# An antibody Fv against the ATP synthase epsilon chain

The target is the ATP synthase epsilon chain from Alteromonadaceae: MNLDILLPNKVFAKHKNVLRVIVETLEGSYGILPNRRDCTAALAPGILTYEIESGKEIYIAIDQGIVVKKGNDVLVSVRQAIQGIGLSQLREAIKAEFLTLDEKQQEIRFAMDKLESSFLQRLTEFSTGAR

The starting antibody Fv is: VH: EVQLVESGGGLVQPGRSLRLSCAASGFTDDVIADHWVRQAPGKGLEWVSGITDSGIVKDYADSVKGRFTISRDNAKNSLYLQMNSLRAEDTALYYCAKDVLTDDDNPILTLYWGQGTLVTVSS VL: DIQMTQSPSSLSASVGDRVTITCRASQSIFLVLNWFQHKPGKAPKLLIYGASNLQSGVPSRFSGSGSGTDFTLTISSLQPEDFATYYCQQTLSFPSMTFGQGTKLEIK

Structure prediction before any mutation:
């Protein structure tokens, strides 16, 4: 299989002759193999594992994104990816940075919703025609 | 035993071109990228360019982008840096370096270095 | 490009002293920071990987800490062989990378 890992601003990795890819989806761990059917899945923050021809496994911490398998090609598009610091440190980076980013984005969305409601309430009060 | 040997350095005039080579031997681990890193006289280490093991993904420092080209020849197990439009500030010791994933159970990215080849850009 | 700023640029210290070198990234690099020791005429030597993990064969007097943008290398009790130039390095932008400008540690 051919594996491409893309970030918004660059290609993170491109590998040929990948034997398998394991990703974490919203529904759990999922294995991608050469002779399996095409698929698309949403990725949760987690460890992407791929095995190369030498039998060596390579670990990459990924943030949320998508994976697409089309024929012999596997495309992973994620917000961020980290490798090369050891598996325990990759897991720590996921907990500390990727989950925190999700929480911060949820807090921002909540604050924006609250501001929108407050603005609409003020507009209604002001536009009643009672001077 | 792993070994990286740079060559092709020398004295060259500004505006000229030079091609550096790096021959690798003894690498049995998975190499995932190659780099050129330079050190100007009295200065620190500066990453110049990198290329993945596939040869497809390349990147360059802003200071050399558009002038330098990195490439690989997998058949010769060699890395190259084509340096065009050389400037005085490109004077440095140029290292070849390889990113290798070591340790079978907990792969760690380890950078292996050559001895360097000196490039002097002077009128 | 991710900029890496080391402080101080040079430092004088005596054998037995505790030394701290800092490195700041222009944006979050999570834990993707390495520390190298470089002596004249030798290749750079990896000391710390992933911000805080001691490389095999490196003395325990070396330690690293930090995450995000601010990182620290500490040598708890300087030895004569520790006088060298130290570099932080980010590899978050793989295959590109950035070194700090270096910290030269000299004997007082």

The site includes the target's strand residues F12, K14, H15 and K56 to Y59, a loop from Q80 to G86, and helical residues such as L87, Q89 and E97. At the start, VH lies against K14, the K56 strand and the end of that loop, while VL covers I82, I85 and Q89 and reaches K10.

Numbering runs sequentially along each chain, not by an antibody scheme. All structures and binding effects here are computed, not measured, and could be mistaken.

## Around the target's I82 and K10

Would F to T at position 30 and L to E at position 92, both in VL, tighten or loosen the grip on the target?

Prediction: Loosen it, by a lot. In the starting design, F30 rests against the target's Q80, I82 and E97, and L92 grazes Q80, A81 and I82. The variant has no reliable pose. Trading two greasy side chains for a small polar one and an acid plausibly leaves I82 poorly covered, though neither swap can be blamed alone.

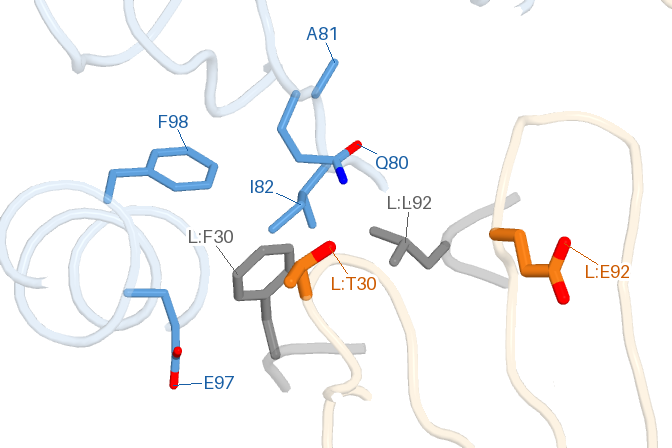
VL F to T at position 30 and L to E at position 92 are laid onto the earlier pose, with old side chains gray, new ones orange, and target residues including Q80, I82 and E97 blue. The close-ups each come from a single predicted structure, whose polar contacts are dashed; the text goes by what most predictions agree on, which may be fewer bonds.

Is binding lower or higher after S to D at position 54 of VH and F to I at position 30 of VL?

Prediction: Higher. VH S54 only brushes the target's K14, and D54 brushes H15 as well. VL I30 keeps the contacts with I82 and E97, exchanging Q80 for A93. An acid may suit the basic surroundings of K14, while isoleucine keeps I82 covered, but the credit cannot be divided. This variant becomes the current lead.

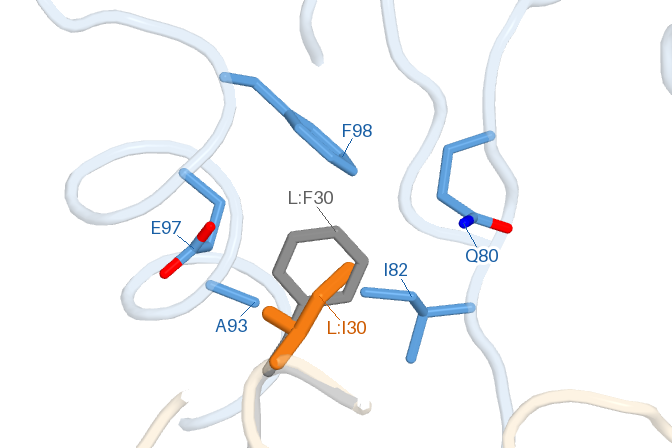
VL F to I at position 30 is shown with the target's Q80, I82, A93 and E97.

True or false: with I to N at position 108 of VH and V to Y at position 32 of VL, the Fv no longer binds as well as the current lead.

Prediction: True, it binds far less well. In the lead, VH I108 skims the target's G84 and G86, and VL V32 sits against I82. The variant cannot be placed with confidence. Tyrosine may be too large for the valine's space, although the asparagine could also contribute.

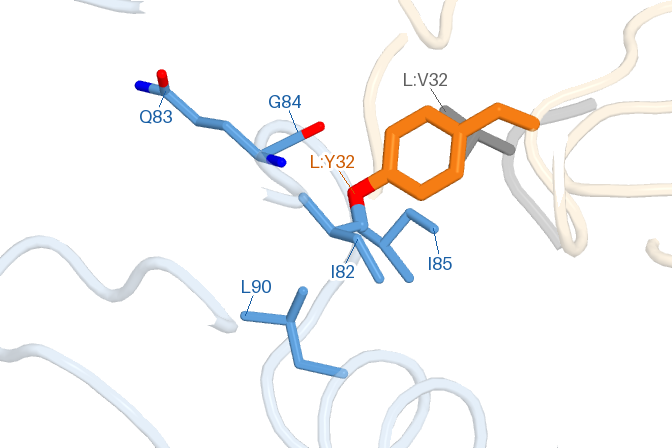
VL V to Y at position 32 is shown beside the target's I82 to I85 and L90.

Does the variant with S to P at position 93 of VL bind more tightly than the current lead?

Prediction: No; binding is much weaker. The backbone of VL S93 hydrogen-bonds to the target's K10, and with proline no dependable pose emerges. Proline has no backbone NH and restricts the chain's angles, so it may distort CDR-L3.

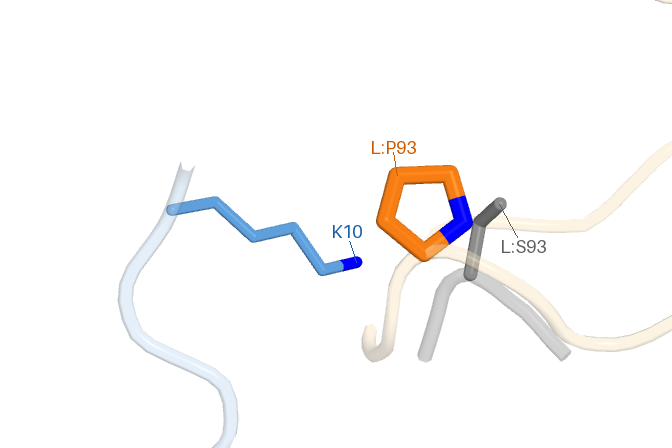
VL S to P at position 93 is laid onto the earlier pose near the target's K10.

## The target's G84 to Q89 stretch

Assuming a variant with only I to N at position 108 of VH were built, would it beat the current lead at binding?

Prediction: Probably not; it would fall short. VH N108 lies against the target's I85, and VH N106 and P107 gain hydrogen bonds to S88 and L87 respectively. However, VH L101 loses its backbone bond to K56 and its contact with I58, and VH L109 loses its backbone pairing with G84. The isoleucine may therefore help shape CDR-H3 despite its light contact. This setback is milder than the earlier paired one, suggesting that VL Y32 adds harm there.

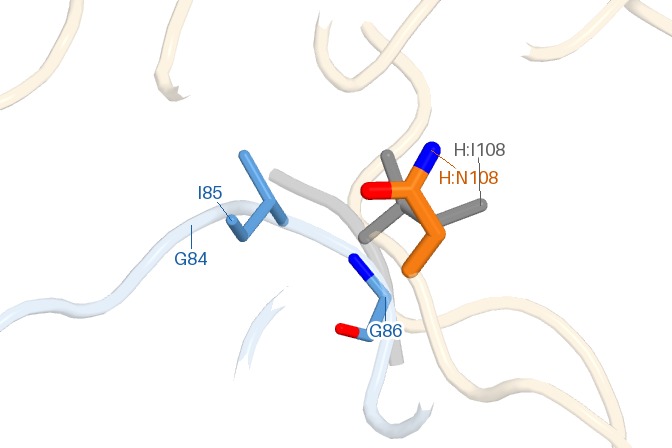
VH I to N at position 108 is shown with the target's G84, I85 and G86.

Does binding get worse or better with G to A at position 50 and F to L at position 94, both in VL?

Prediction: Worse, most likely. VL A50 touches the target's I85 and Q89 but lacks the glycine's backbone bond to Q89, and VL Y49 leaves I85. L94 merely grazes F12, whereas F94 has a backbone bond to K10. VL S93 now holds K10 through its side chain instead of its backbone. The added methyl may crowd a close approach, though either swap could be responsible.

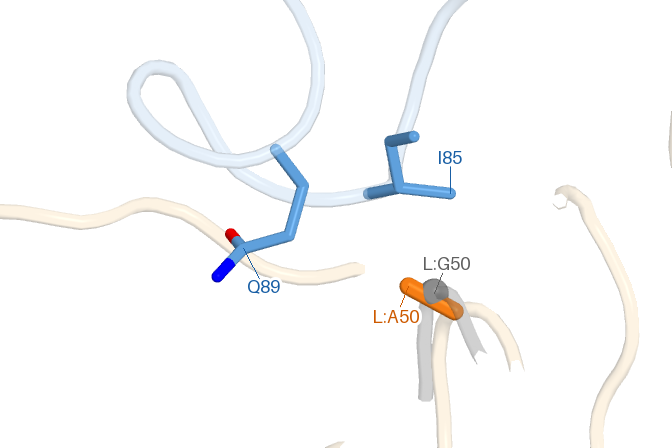
VL G to A at position 50 is shown with the target's I85 and Q89.

Would V to Y at position 32 and G to H at position 50, both in VL, tighten or loosen the grip?

Prediction: Loosen it greatly. Rings replace the small residues that meet the target's I82 and Q89, and no trustworthy pose results. Crowding would fit this and the earlier variants at both positions, although neither position is tested alone.

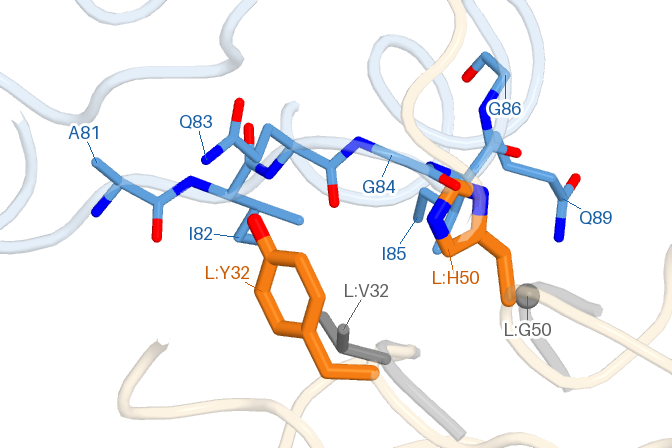
VL V to Y at position 32 and G to H at position 50 are laid onto the earlier pose beside the target's A81 to G86 and Q89.

Is binding lower or higher after P to N at position 107 of VH?

Prediction: Higher. VH P107 leans on the target's Y59, whereas N107 lies against I85 and hydrogen-bonds to the backbone of G86. The pose shifts, and VH N106 leaves G86 and L87 to rest on Y59 and bond to the backbones of Y59 and I85. VH L101 gives up its backbone bond to K56. Removing proline probably frees the loop to bring its amide side chains to the target's main chain. This variant is now the current lead.

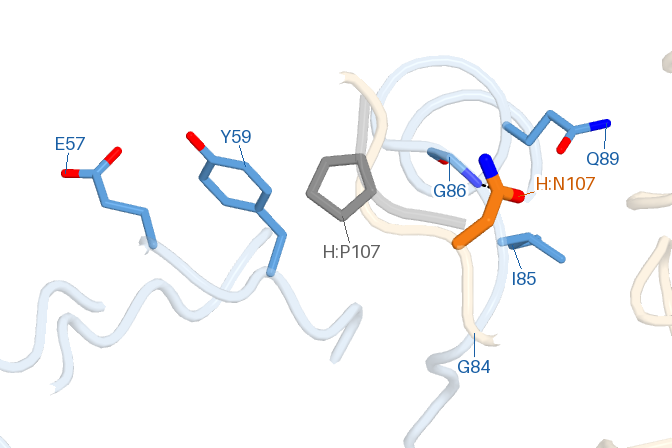
VH P to N at position 107 is shown with the target's Y59, I85 and G86.

## CDR-H3 beside the target's K56

True or false: with D to T at position 103 and D to N at position 105, both in VH, the Fv no longer binds as well as the current lead.

Prediction: False; it binds about as well. VH T103 settles against the target's K56, which D103 only grazes, while N105 loses the aspartate's faint contact with I85 to L87. In a shifted pose, VH N106 trades its Y59 and I85 bonds for backbone pairing with L87, and VH N107 bonds to the backbone of E57. Gains and losses seem to cancel, and the lead stays.

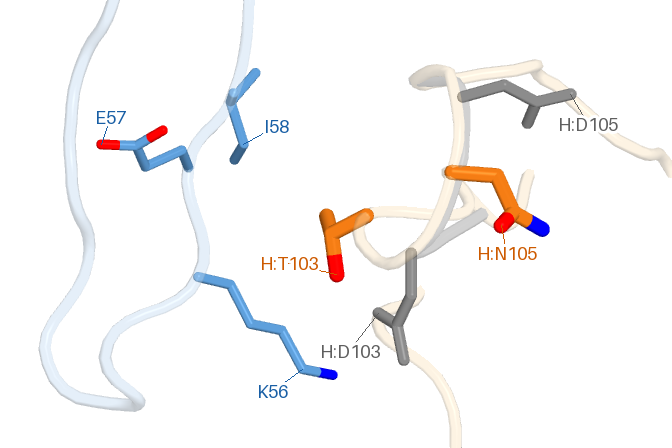
VH D to T at position 103 and D to N at position 105 are shown with the target's K56, E57 and I58.

Does the variant with D to V at position 103 of VH and F to L at position 94 of VL bind more tightly than the current lead?

Prediction: No, binding is essentially unchanged. VH V103 contacts the target's K56 and I58. VL F94 rests on Q83 in the lead, while L94 makes a backbone bond to K10. The pose moves, with VH N106 and N107 changing partners much as before. Position 103 appears tolerant, perhaps because lysine offers a hydrocarbon stem as well as a charge. Neither swap is kept.

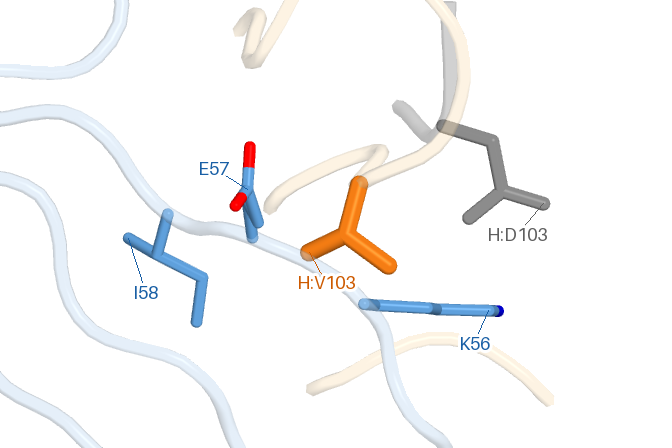
VH D to V at position 103 is shown with the target's K56, E57 and I58.

## The flanks of the interface

Assuming a variant with D to V at position 30 of VH and I to F at position 30 of VL were built, would it beat the current lead?

Prediction: Most likely, yes. VH V30 brushes the target's I52 and K56, where the aspartate brushes only K56. The restored VL F30 regains Q80 in place of A93, keeping I82 and E97. Elsewhere, VH V57 meets K14 and the backbone of VH T102 bonds to K56. Valine may suit the nonpolar I52, but these contacts do not reveal which swap helps. Both enter the current lead.

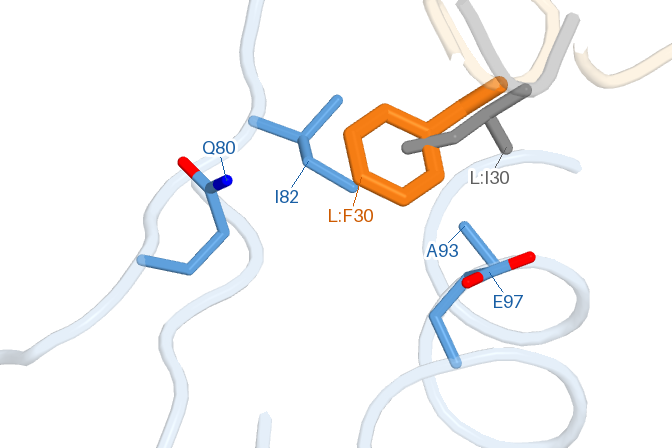
VL I to F at position 30 is shown with the target's Q80, I82, A93 and E97.

Does binding get worse or better with I to S at position 56 of VH and L to Y at position 92 of VL?

Prediction: Better, most likely. VH S56 keeps the isoleucine's contacts with the target's K14 and K16 and adds a hydrogen bond to K14's backbone. VL Y92 covers I82, as leucine does, and also bonds to Q80 and the backbone of A81. VH D54 gains contact with K16, while VH I108 leaves Q83. Each swap adds a hydroxyl while preserving packing, so either or both may help. The current lead takes both.

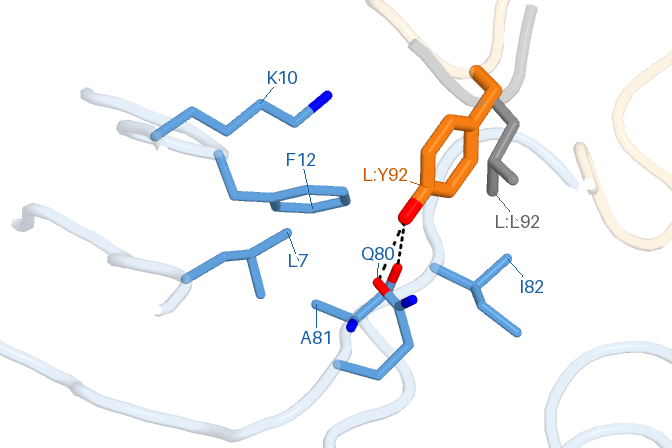
VL L to Y at position 92 is shown with the target's Q80, A81 and I82.

## Across the VH loops and CDR-L1

Would D to W at position 54 and I to Q at position 108, both in VH, tighten or loosen the grip?

Prediction: Loosen it sharply. In the lead, VH D54 nestles against the target's H15 and K16 and bonds to K16's backbone; W54 finds no lasting contact. Q108 bonds to the backbone of G86 in place of the isoleucine's backbone pairing with G84, and VH N106 loses Y59 and I85. New contacts from VH D53 to K14 and VH V30 to I52 apparently cannot offset disruption in both loops.

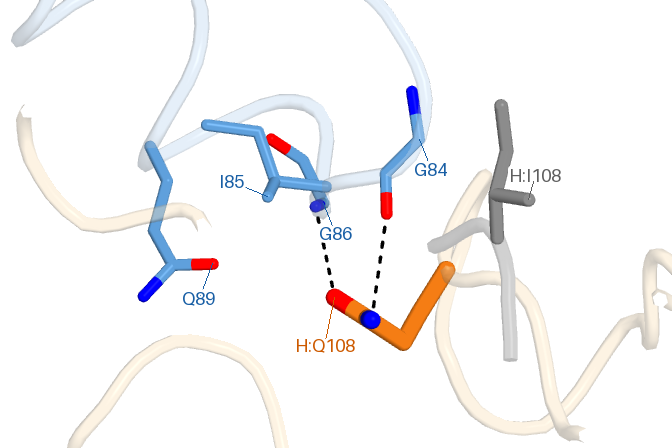
VH I to Q at position 108 is shown with the old binder laid onto the new pose, near the target's G84 to G86 and Q89.

Is binding lower or higher after L to F at position 101 of VH and L to S at position 31 of VL?

Prediction: Much lower. VH L101 spans the target's K56 and I58, but F101 keeps only I58. VL S31 hardly reaches I85 and Q89, whereas L31 lies against Q89. VH D103 loses the salt bridge it has with K56 in the lead, and VH D54 lets go of K16. Despite fresh packing on Y59, G84 and A93, the ring may unseat VH, though the serine could share the blame.

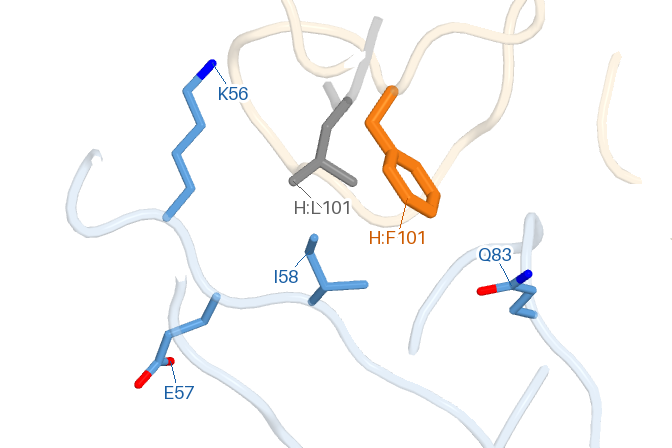
VH L to F at position 101 is shown with the target's K56, I58 and Q83.

True or false: with I to P at position 108 of VH, the Fv no longer binds as well as the current lead.

Prediction: True, it binds far less well. VH P108 makes no stable contact, so the pairing with the target's G84 disappears. VH N106 loses its bonds to Y59 and I85, and VH N107 leaves I85, while VL F30 picks up E92 and A93. Proline's missing NH may matter, but asparagine and glutamine retain theirs and their variants also decline. The likelier common thread is that isoleucine supports the loop's shape.

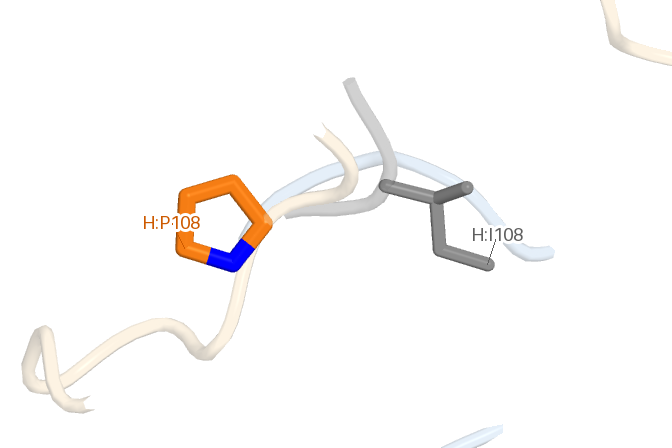
VH I to P at position 108 is shown with the old binder laid onto the new pose and no target residue close enough to draw.

Does the variant with L to D at position 31 of VL bind more tightly than the current lead?

Prediction: No, binding is essentially unchanged. VL D31 hydrogen-bonds to the target's Q89 instead of packing against it, and glutamine plausibly accepts either kind of partner. This tolerance hints that VH F101 causes more of the earlier loss than VL S31. The lead keeps its leucine.

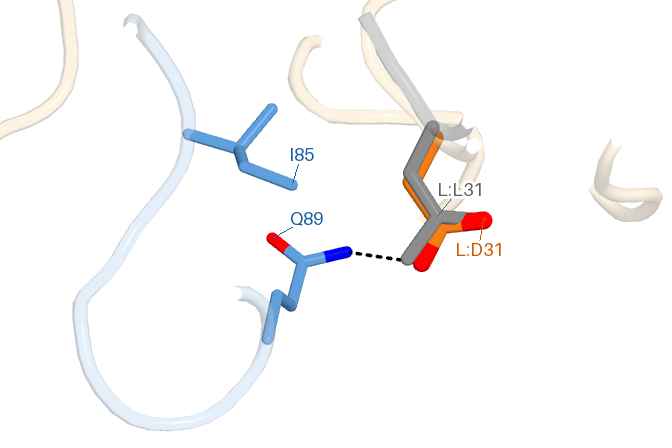
VL L to D at position 31 is shown with the target's I85 and Q89.

## The whole interface

The best design overall is the current lead: VH: EVQLVESGGGLVQPGRSLRLSCAASGFTDVVIADHWVRQAPGKGLEWVSGITDDGSVKDYADSVKGRFTISRDNAKNSLYLQMNSLRAEDTALYYCAKDVLTDDDNNILTLYWGQGTLVTVSS VL: DIQMTQSPSSLSASVGDRVTITCRASQSIFLVLNWFQHKPGKAPKLLIYGASNLQSGVPSRFSGSGSGTDFTLTISSLQPEDFATYYCQQTYSFPSMTFGQGTKLEIK

It differs from the start by V30, D54, S56 and N107 in VH and Y92 in VL. It is predicted to bind far better than the starting Fv, with a confidently modelled interface.

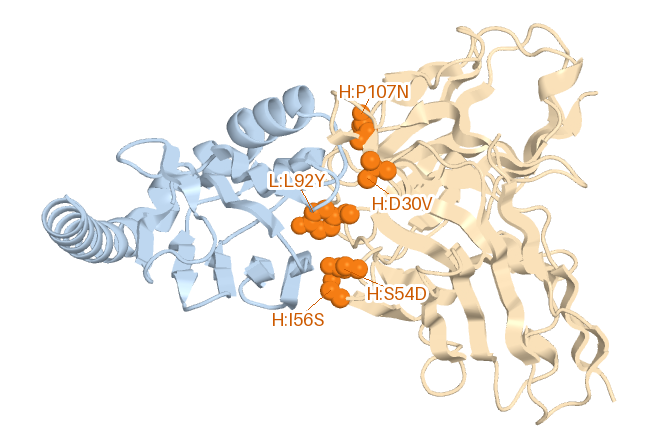
The final complex shows the target in pale blue, the binder in pale orange, and side chains that differ from the start as orange spheres.

What does this target want? The predictions favor a CDR-H3 that engages its main chain. VH N106 and N107 offer small amides to the backbones of Y59, I85 and G86, beside a branched, nonpolar I108 paired with G84. VH L101 fits against K56 and I58, with V30 also at K56. Along the target's K14 to K16, they favor small polar residues such as VH D54 and S56.

In VL, they favor hydrophobic cover for the target's I82 from F30 and Y92, the tyrosine adding hydrogen bonds, with a small V32 and G50 beside I85 and Q89. VH 103 and VL 31 appear more forgiving.

The predictions argue against proline at VL 93, VH 107 or VH 108, and against polar replacements for VH I108. With less certainty, because the swaps come in pairs, they also discourage rings at VL 32, VL 50, VH 54 and VH 101, and the removal of hydrophobic cover from the target's I82.